The target is a CENP-V/GFA domain-containing protein from Mesorhizobium.

Target sequence: MTVHSGGCHCGNIRLSFSTALDPAALEIRACQCSFCIRHGSRAAADPNGRLVVSVADRERLQVYRFGLRTADYLVCRDCGVYVAAIAGEGSDATAVVIVNALDDRERFSREPIAVRFDAETREQRLARRRRNWMPVEIQGI

Starting nanobody, numbered sequentially along the chain: QVQLVESGGGLVQAGGSLRLSCAASGSVNDSTPMGWYRQAPGKQRELVAAIFGGSVAFYADSVKGRFTLSRDNAKNTVYLQMNSLKPEDTAVYYCNVLHDGKYWGQGTQVTVSS

Modelled complex:
Amino acid sequence: MTVHSGGCHCGNIRLSFSTALDPAALEIRACQCSFCIRHGSRAAADPNGRLVVSVADRERLQVYRFGLRTADYLVCRDCGVYVAAIAGEGSDATAVVIVNALDDRERFSREPIAVRFDAETREQRLARRRRNWMPVEIQGI
Amino acid sequence: QVQLVESGGGLVQAGGSLRLSCAASGSVNDSTPMGWYRQAPGKQRELVAAIFGGSVAFYADSVKGRFTLSRDNAKNTVYLQMNSLKPEDTAVYYCNVLHDGKYWGQGTQVTVSS
Repeated sequence: MTVHSGGCHCGNIRLSFSTALDPAALEIRACQCSFCIRHGSRAAADPNGRLVVSVADRERLQVYRFGLRTADYLVCRDCGVYVAAIAGEGSDATAVVIVNALDDRERFSREPIAVRFDAETREQRLARRRRNWMPVEIQGI
Repeated sequence: QVQLVESGGGLVQAGGSLRLSCAASGSVNDSTPMGWYRQAPGKQRELVAAIFGGSVAFYADSVKGRFTLSRDNAKNTVYLQMNSLKPEDTAVYYCNVLHDGKYWGQGTQVTVSS
């Protein structure tokens, strides 16, 4: 297991992405929805890995929801960096990490796959995330 | 304008459970950060739990593992499930919007007897 650190630009939201996979082998997805394309975001997950999201000041956390409103998109209110998306409840919550926000982002070197999910039903979207996203823990400091 | 109505309080023996409800209207939606607070007699109001969106929740250390926050978007309602209640959980419980929540309702009384 290797831990990849990262977070938003001002440090309010910090990330720890744990994976046994080589960063150069990990699939990277560039979602083409209107939110993700504006961020130029590249998302990754390892279903056998883990993401820890630590928030120093909850007052500076923004959670955004749109479309089918089935996921929480985590953005820092101060610096505007989008760092992760989270879906599900409690111990069943799963996430993707936004590779752009990782400190060693250049090691995640696979060509991003352009993906579109706008034709999915709510159930299809939830099922795909349960299968493909990773366990997540959210901490306040 | 934001309108919030707390309910679900009562008298319960230690070890018991209660579920509090916060029915929201006005400008509150599933992206609005919401919190449950409590105020025991002679003490300051404290944040007990907060929910951002549908999946991101924070809990005070004193209630972690015992209290669970959830959100029912169809009813625009936030719930606080309180399990393994202790006498020190006795307080008036209030819900509010986290950021600029300026107005407090009457709250709902929770009394935990030994």

All structures and effects here are predictions, and none rests on a binding measurement.

What happens with glutamate in place of Ser31 (CDR1) and serine in place of Gly53 (CDR2)? Predicted affinity falls sharply, and no reliable pose emerges. The binder's Ser31 had hydrogen-bonded to target Arg69, while Gly53 lay near target Val63, Arg65 and Asp72. There may be little room beside that glycine, though either substitution could be responsible.

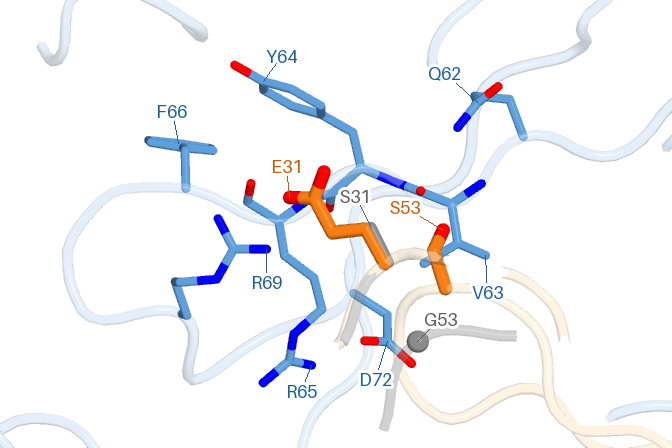
Positions 31 and 53 overlaid on the earlier pose, with old side chains gray, new ones orange and target residues, including Arg65, Arg69 and Asp72, blue. In every panel, a dashed line is a polar contact in that particular model; the discussion ignores those that don't recur across predictions.

How does methionine in place of Leu98, in CDR3, fare? Predicted binding is improved, making this the best design so far. Leucine grazed target Glu59, and methionine only brushes that residue and target Arg58, which explains little. Elsewhere, binder Val56 gains packing on target Leu74, and binder His99 trades a hydrogen bond to target Arg77 for one to the Leu61 backbone.

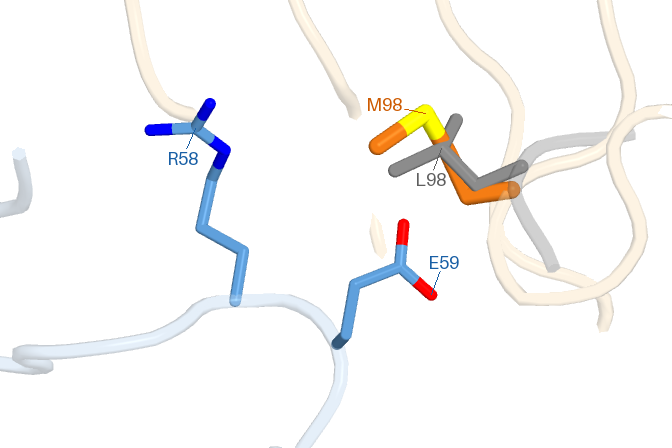
Methionine in place of Leu98, beside target Arg58 and Glu59.

What about glutamine in place of Asp30, aspartate in place of Gly54 and isoleucine in place of Val56? The calculation strongly disfavors this variant and finds no dependable pose. Glutamine cannot keep Asp30's salt bridges to target Arg65 and Arg69. Gly54's backbone bonded to target Asp72, so an aspartate there might also be repelled.

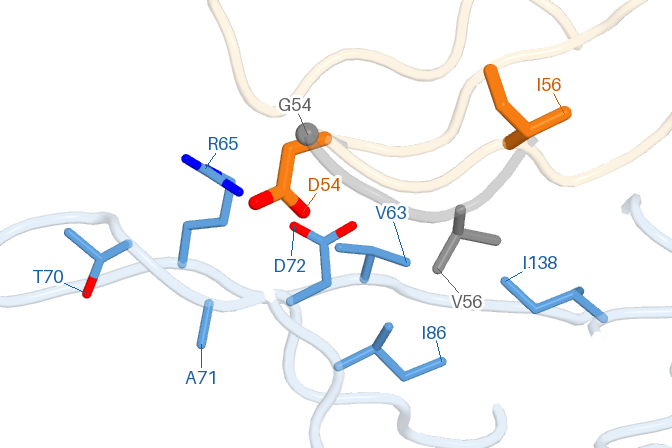
Aspartate 54 and isoleucine 56 overlaid on the earlier pose, near target Val63, Asp72 and Ile138.

What follows from isoleucine in place of Val56, leucine in place of Ala57 and arginine in place of His99? Predicted binding is reduced. Isoleucine lacks valine's packing on target Val63 and its backbone bond to Asp72, and leucine finds no lasting contact. Arginine gives up histidine's contacts with target Glu59 and brings positive charge close to target Arg77, plausibly adding to the cost.

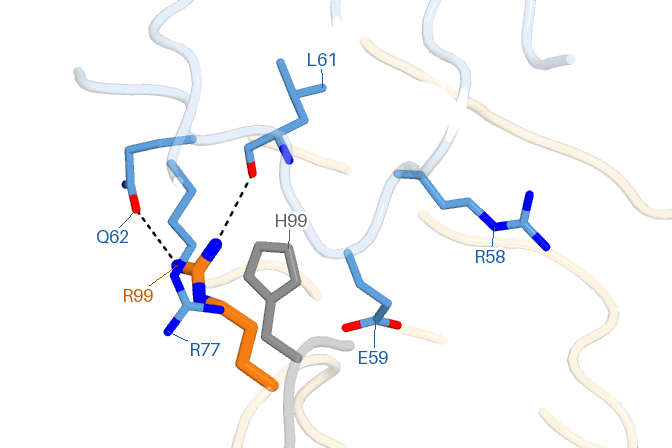
Arginine in place of His99, with target Glu59, Leu61 and Arg77.

How does the binder respond to glutamate in place of Asp30 and asparagine in place of Gly53? Predicted affinity drops steeply, with no trustworthy pose. Glutamate keeps the charge that paired with target Arg65 and Arg69, so its extra length or crowding at position 53 may be the cause.

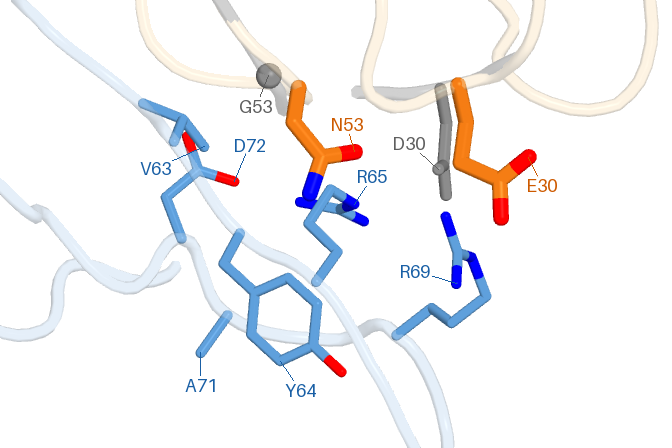
Glutamate 30 and asparagine 53 overlaid on the earlier pose, near target Arg65, Arg69 and Asp72.

What if glutamate in place of Asp30 comes with lysine in place of both Gly54 and Ser55? Predicted binding is greatly reduced, and the pose is uncertain. Both replaced CDR2 residues made backbone bonds to target Asp72, and Ser55 also nestled against target Ile86, Ala87 and Gly88. Lysines may be too long here, or repelled by target Arg65.

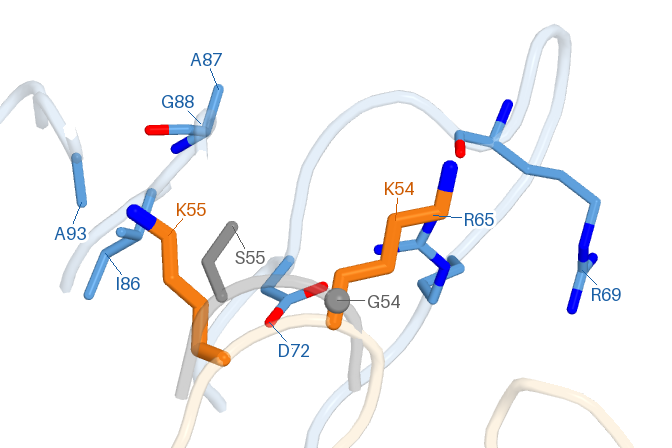
Lysines 54 and 55 overlaid on the earlier pose, near target Arg65, Asp72 and Ile86.

What does tryptophan in place of Phe58, in CDR2, do alone? Predicted affinity falls a long way. Phenylalanine rested against target Val55, Arg58, Leu61 and residues 138 to 140, whereas tryptophan reaches only Ile141, packing on it and bonding to its backbone. Binder Ser55 and Val56 lose packing too, suggesting that the larger ring unsettles the loop.

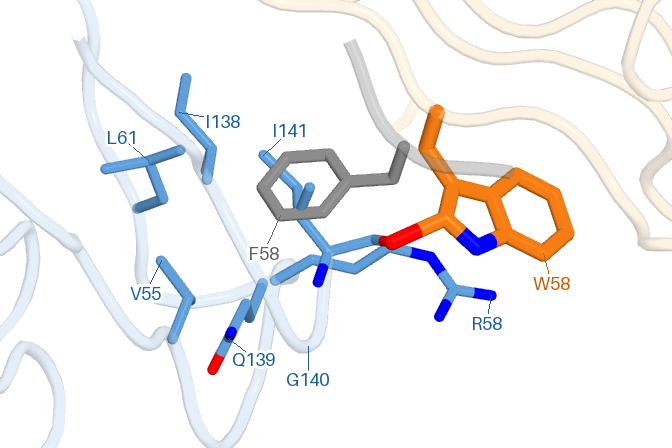
Tryptophan in place of Phe58, with target Leu61, Ile138 and Ile141.

And arginine in place of both Ser31 and Gly53, with histidine in place of Phe58? This variant is heavily disfavored by the calculation and has no credible pose. The new arginines would sit near target Arg65, inviting repulsion, while histidine is probably a poorer match for phenylalanine's largely nonpolar surroundings.

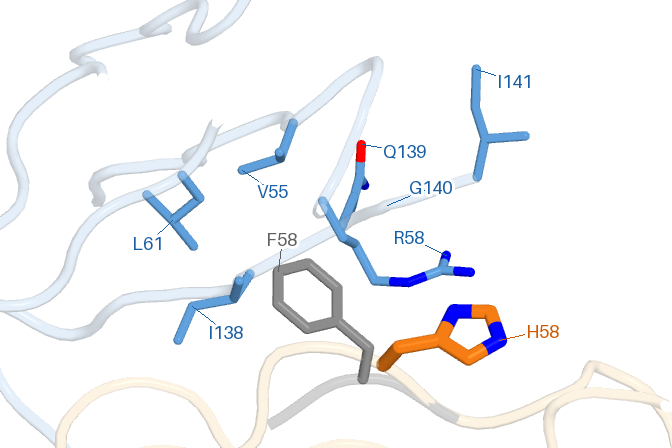
Histidine in place of Phe58, overlaid on the earlier pose near target Arg58, Leu61 and Ile138.

What comes of glycine in place of Ser31 and histidine in place of Gly53? Predicted binding is much reduced, again without a reliable pose. Ser31 touched the target only lightly in the best design so far, so suspicion falls on crowding at position 53, although no variant isolates it.

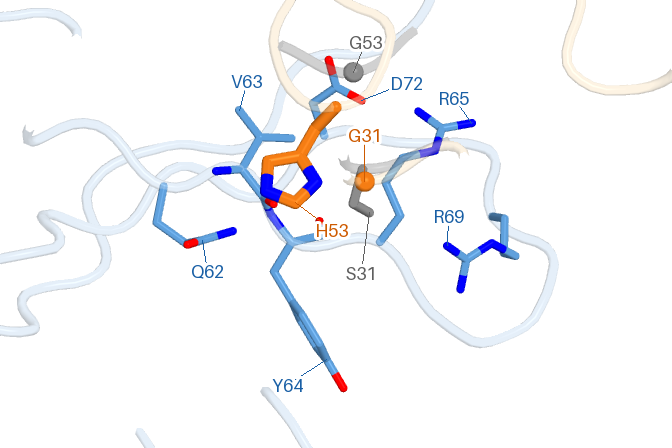
Glycine 31 and histidine 53 overlaid on the earlier pose, near target Val63, Arg65 and Asp72.

How does CDR2 take isoleucine in place of Phe52 and threonine in place of both Ser55 and Ala57? Predicted affinity falls. Isoleucine keeps phenylalanine's packing on target Leu61 and Val63 but misses Arg58. Threonine 55 retains serine's hydrogen bonds but loses target Ala87, and position 57 still just grazes target Ile138. Thinner packing is a plausible cause.

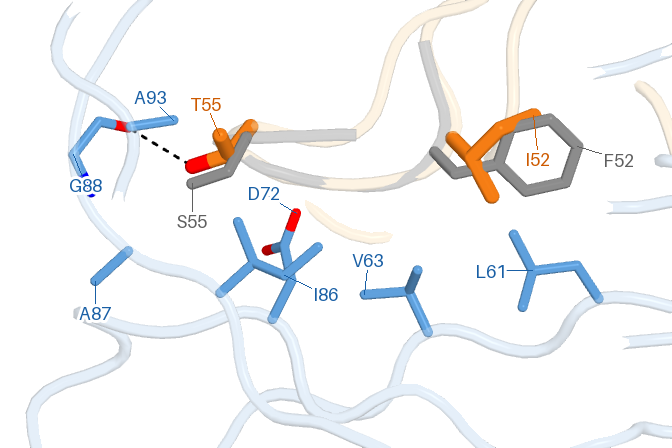
Isoleucine 52 and threonine 55, with target Leu61, Val63, Asp72 and Ile86.

What is the effect of isoleucine in place of Gly54 and threonine in place of Ala57? The calculation favors this variant, which becomes the best design so far. Isoleucine preserves the backbone bond to target Asp72 and adds packing on target Arg65 and Glu89, whose long side chains offer nonpolar surface. Threonine hardly touches the target, so isoleucine seems the likelier contributor.

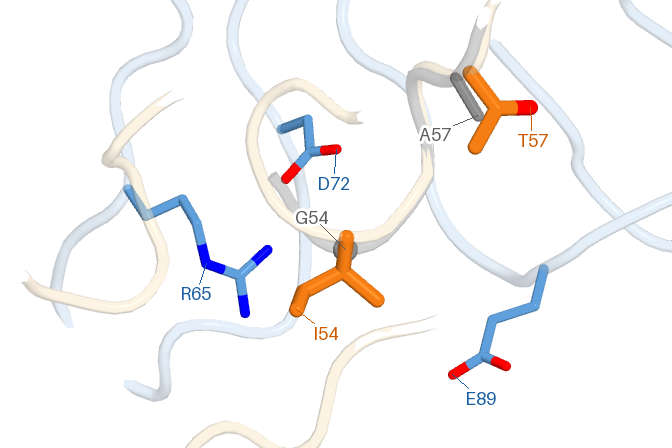
Isoleucine 54 and threonine 57, in a view showing target Arg65, Asp72 and Glu89.

What happens with glutamate in place of Phe58? Predicted binding is reduced. Glutamate forms a salt bridge with the target's Arg58 and bonds to its Gly140 backbone, but gives up most of the ring's packing. The polar contacts apparently cannot repay that loss.

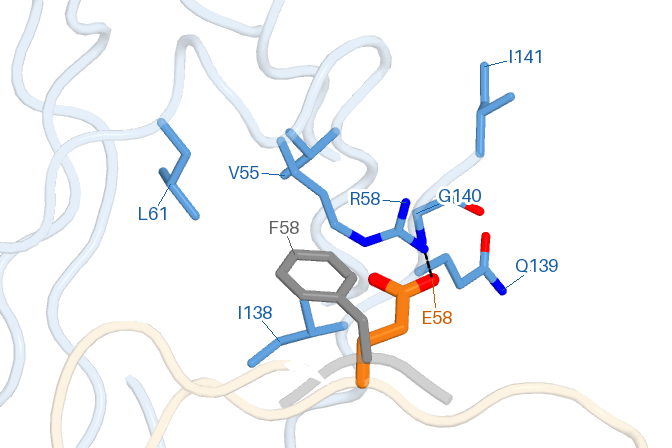
Glutamate in place of Phe58, with target Arg58, Leu61 and Gly140.

What about isoleucine in place of Val56, leucine in place of Phe58 and leucine in place of Met98? The calculation disfavors the combination. Isoleucine exchanges target Val63 for Ile86, and leucine 98 packs on target Arg58. Leucine 58 gains target Ile141 but loses Val55, Arg58 and Leu61, which may outweigh the new contacts.

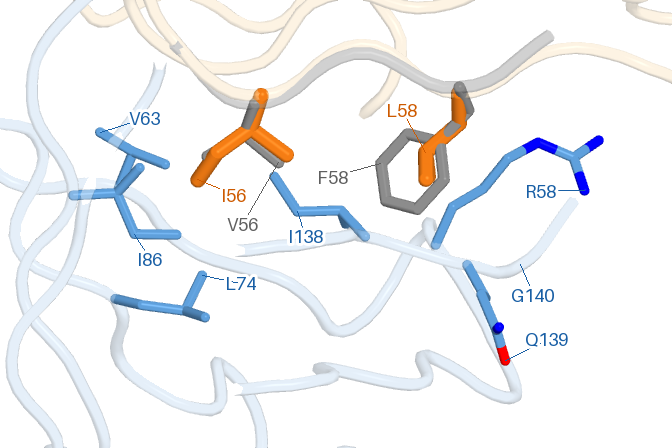
Isoleucine 56 and leucine 58, with target Val63, Ile86 and Ile138.

How does CDR1 fare with tyrosine in place of both Pro33 and Met34? Predicted affinity rises, and both substitutions are carried forward. Neither original residue held a steady target contact, nor does Tyr34. Tyr33, the probable contributor, packs on and hydrogen-bonds to target Arg58 and Ile141. Binder Tyr37 also bonds to that arginine, while binder Phe52 and Phe58 leave it.

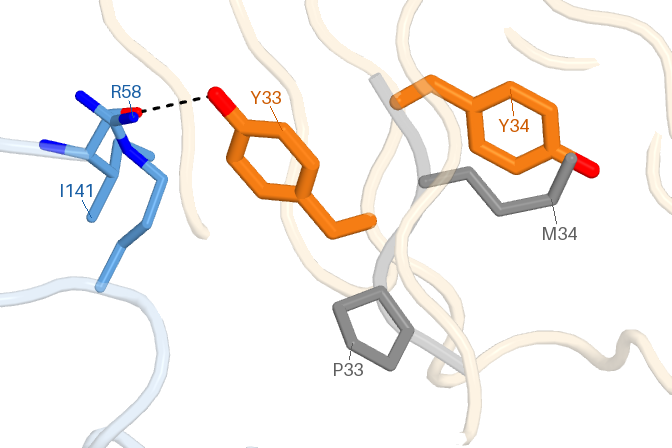
Tyrosines 33 and 34, in a view showing target Arg58 and Ile141.

What results from leucine in place of Val56, tryptophan in place of Phe58 and isoleucine in place of Met98? Predicted binding is improved, and all three are kept. Leucine loses valine's backbone bond to target Asp72 and its contact with Ile141, but gains Leu74 and Ile86. Isoleucine packs on target Arg58 but no longer Glu59. Phe58 by now packed only on target Ile141, as tryptophan does, so this swap may forfeit less than it did earlier.

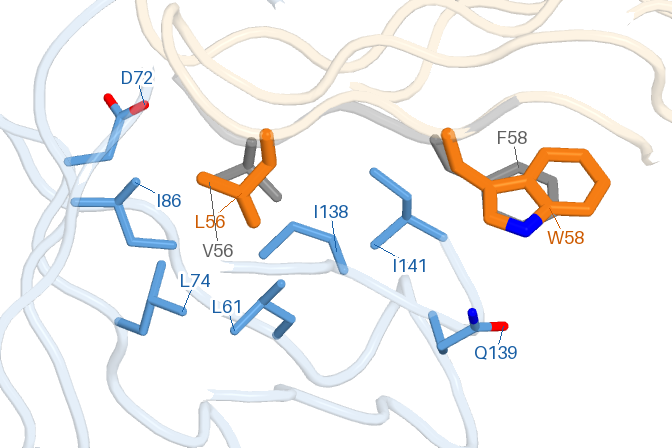
Leucine 56 and tryptophan 58, with target Leu74, Ile86, Ile138 and Ile141.

This variant is the best overall, with a confidently modelled interface and predicted binding far better than at the start.

Final sequence: QVQLVESGGGLVQAGGSLRLSCAASGSVNDSTYYGWYRQAPGKQRELVAAIFGISLTWYADSVKGRFTLSRDNAKNTVYLQMNSLKPEDTAVYYCNVIHDGKYWGQGTQVTVSS

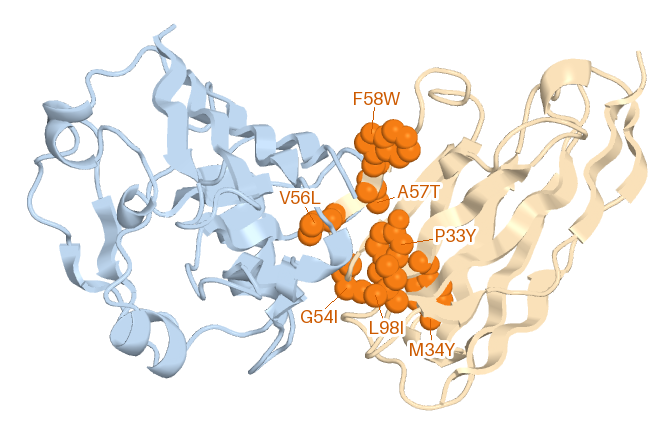
The final complex, with the target pale blue, the binder pale orange and side chains that differ from the start as orange spheres.

The predictions favor a binder that grips target Asp72 through the backbone at positions 54 and 55, with a small serine at 55 and nonpolar side chains around it: Phe52 on target Leu61 and Val63, Ile54 on target Arg65 and Glu89, and Leu56 on target Leu74, Ile86 and Ile138. Aromatic rings at binder positions 33 and 58 cover target Ile141, while Tyr33, Tyr37 and Ile98 engage target Arg58. Binder Asp30 pairs with target Arg65 and Arg69, and binder Lys102 with target Glu59.

The calculations argue against glutamate at position 58, and against tryptophan there without the accompanying substitutions. Variants that replace Asp30 or Gly53, charge position 54, or put isoleucine at 56 or arginine at 99 are also disfavored, though each of those substitutions was tried only alongside others.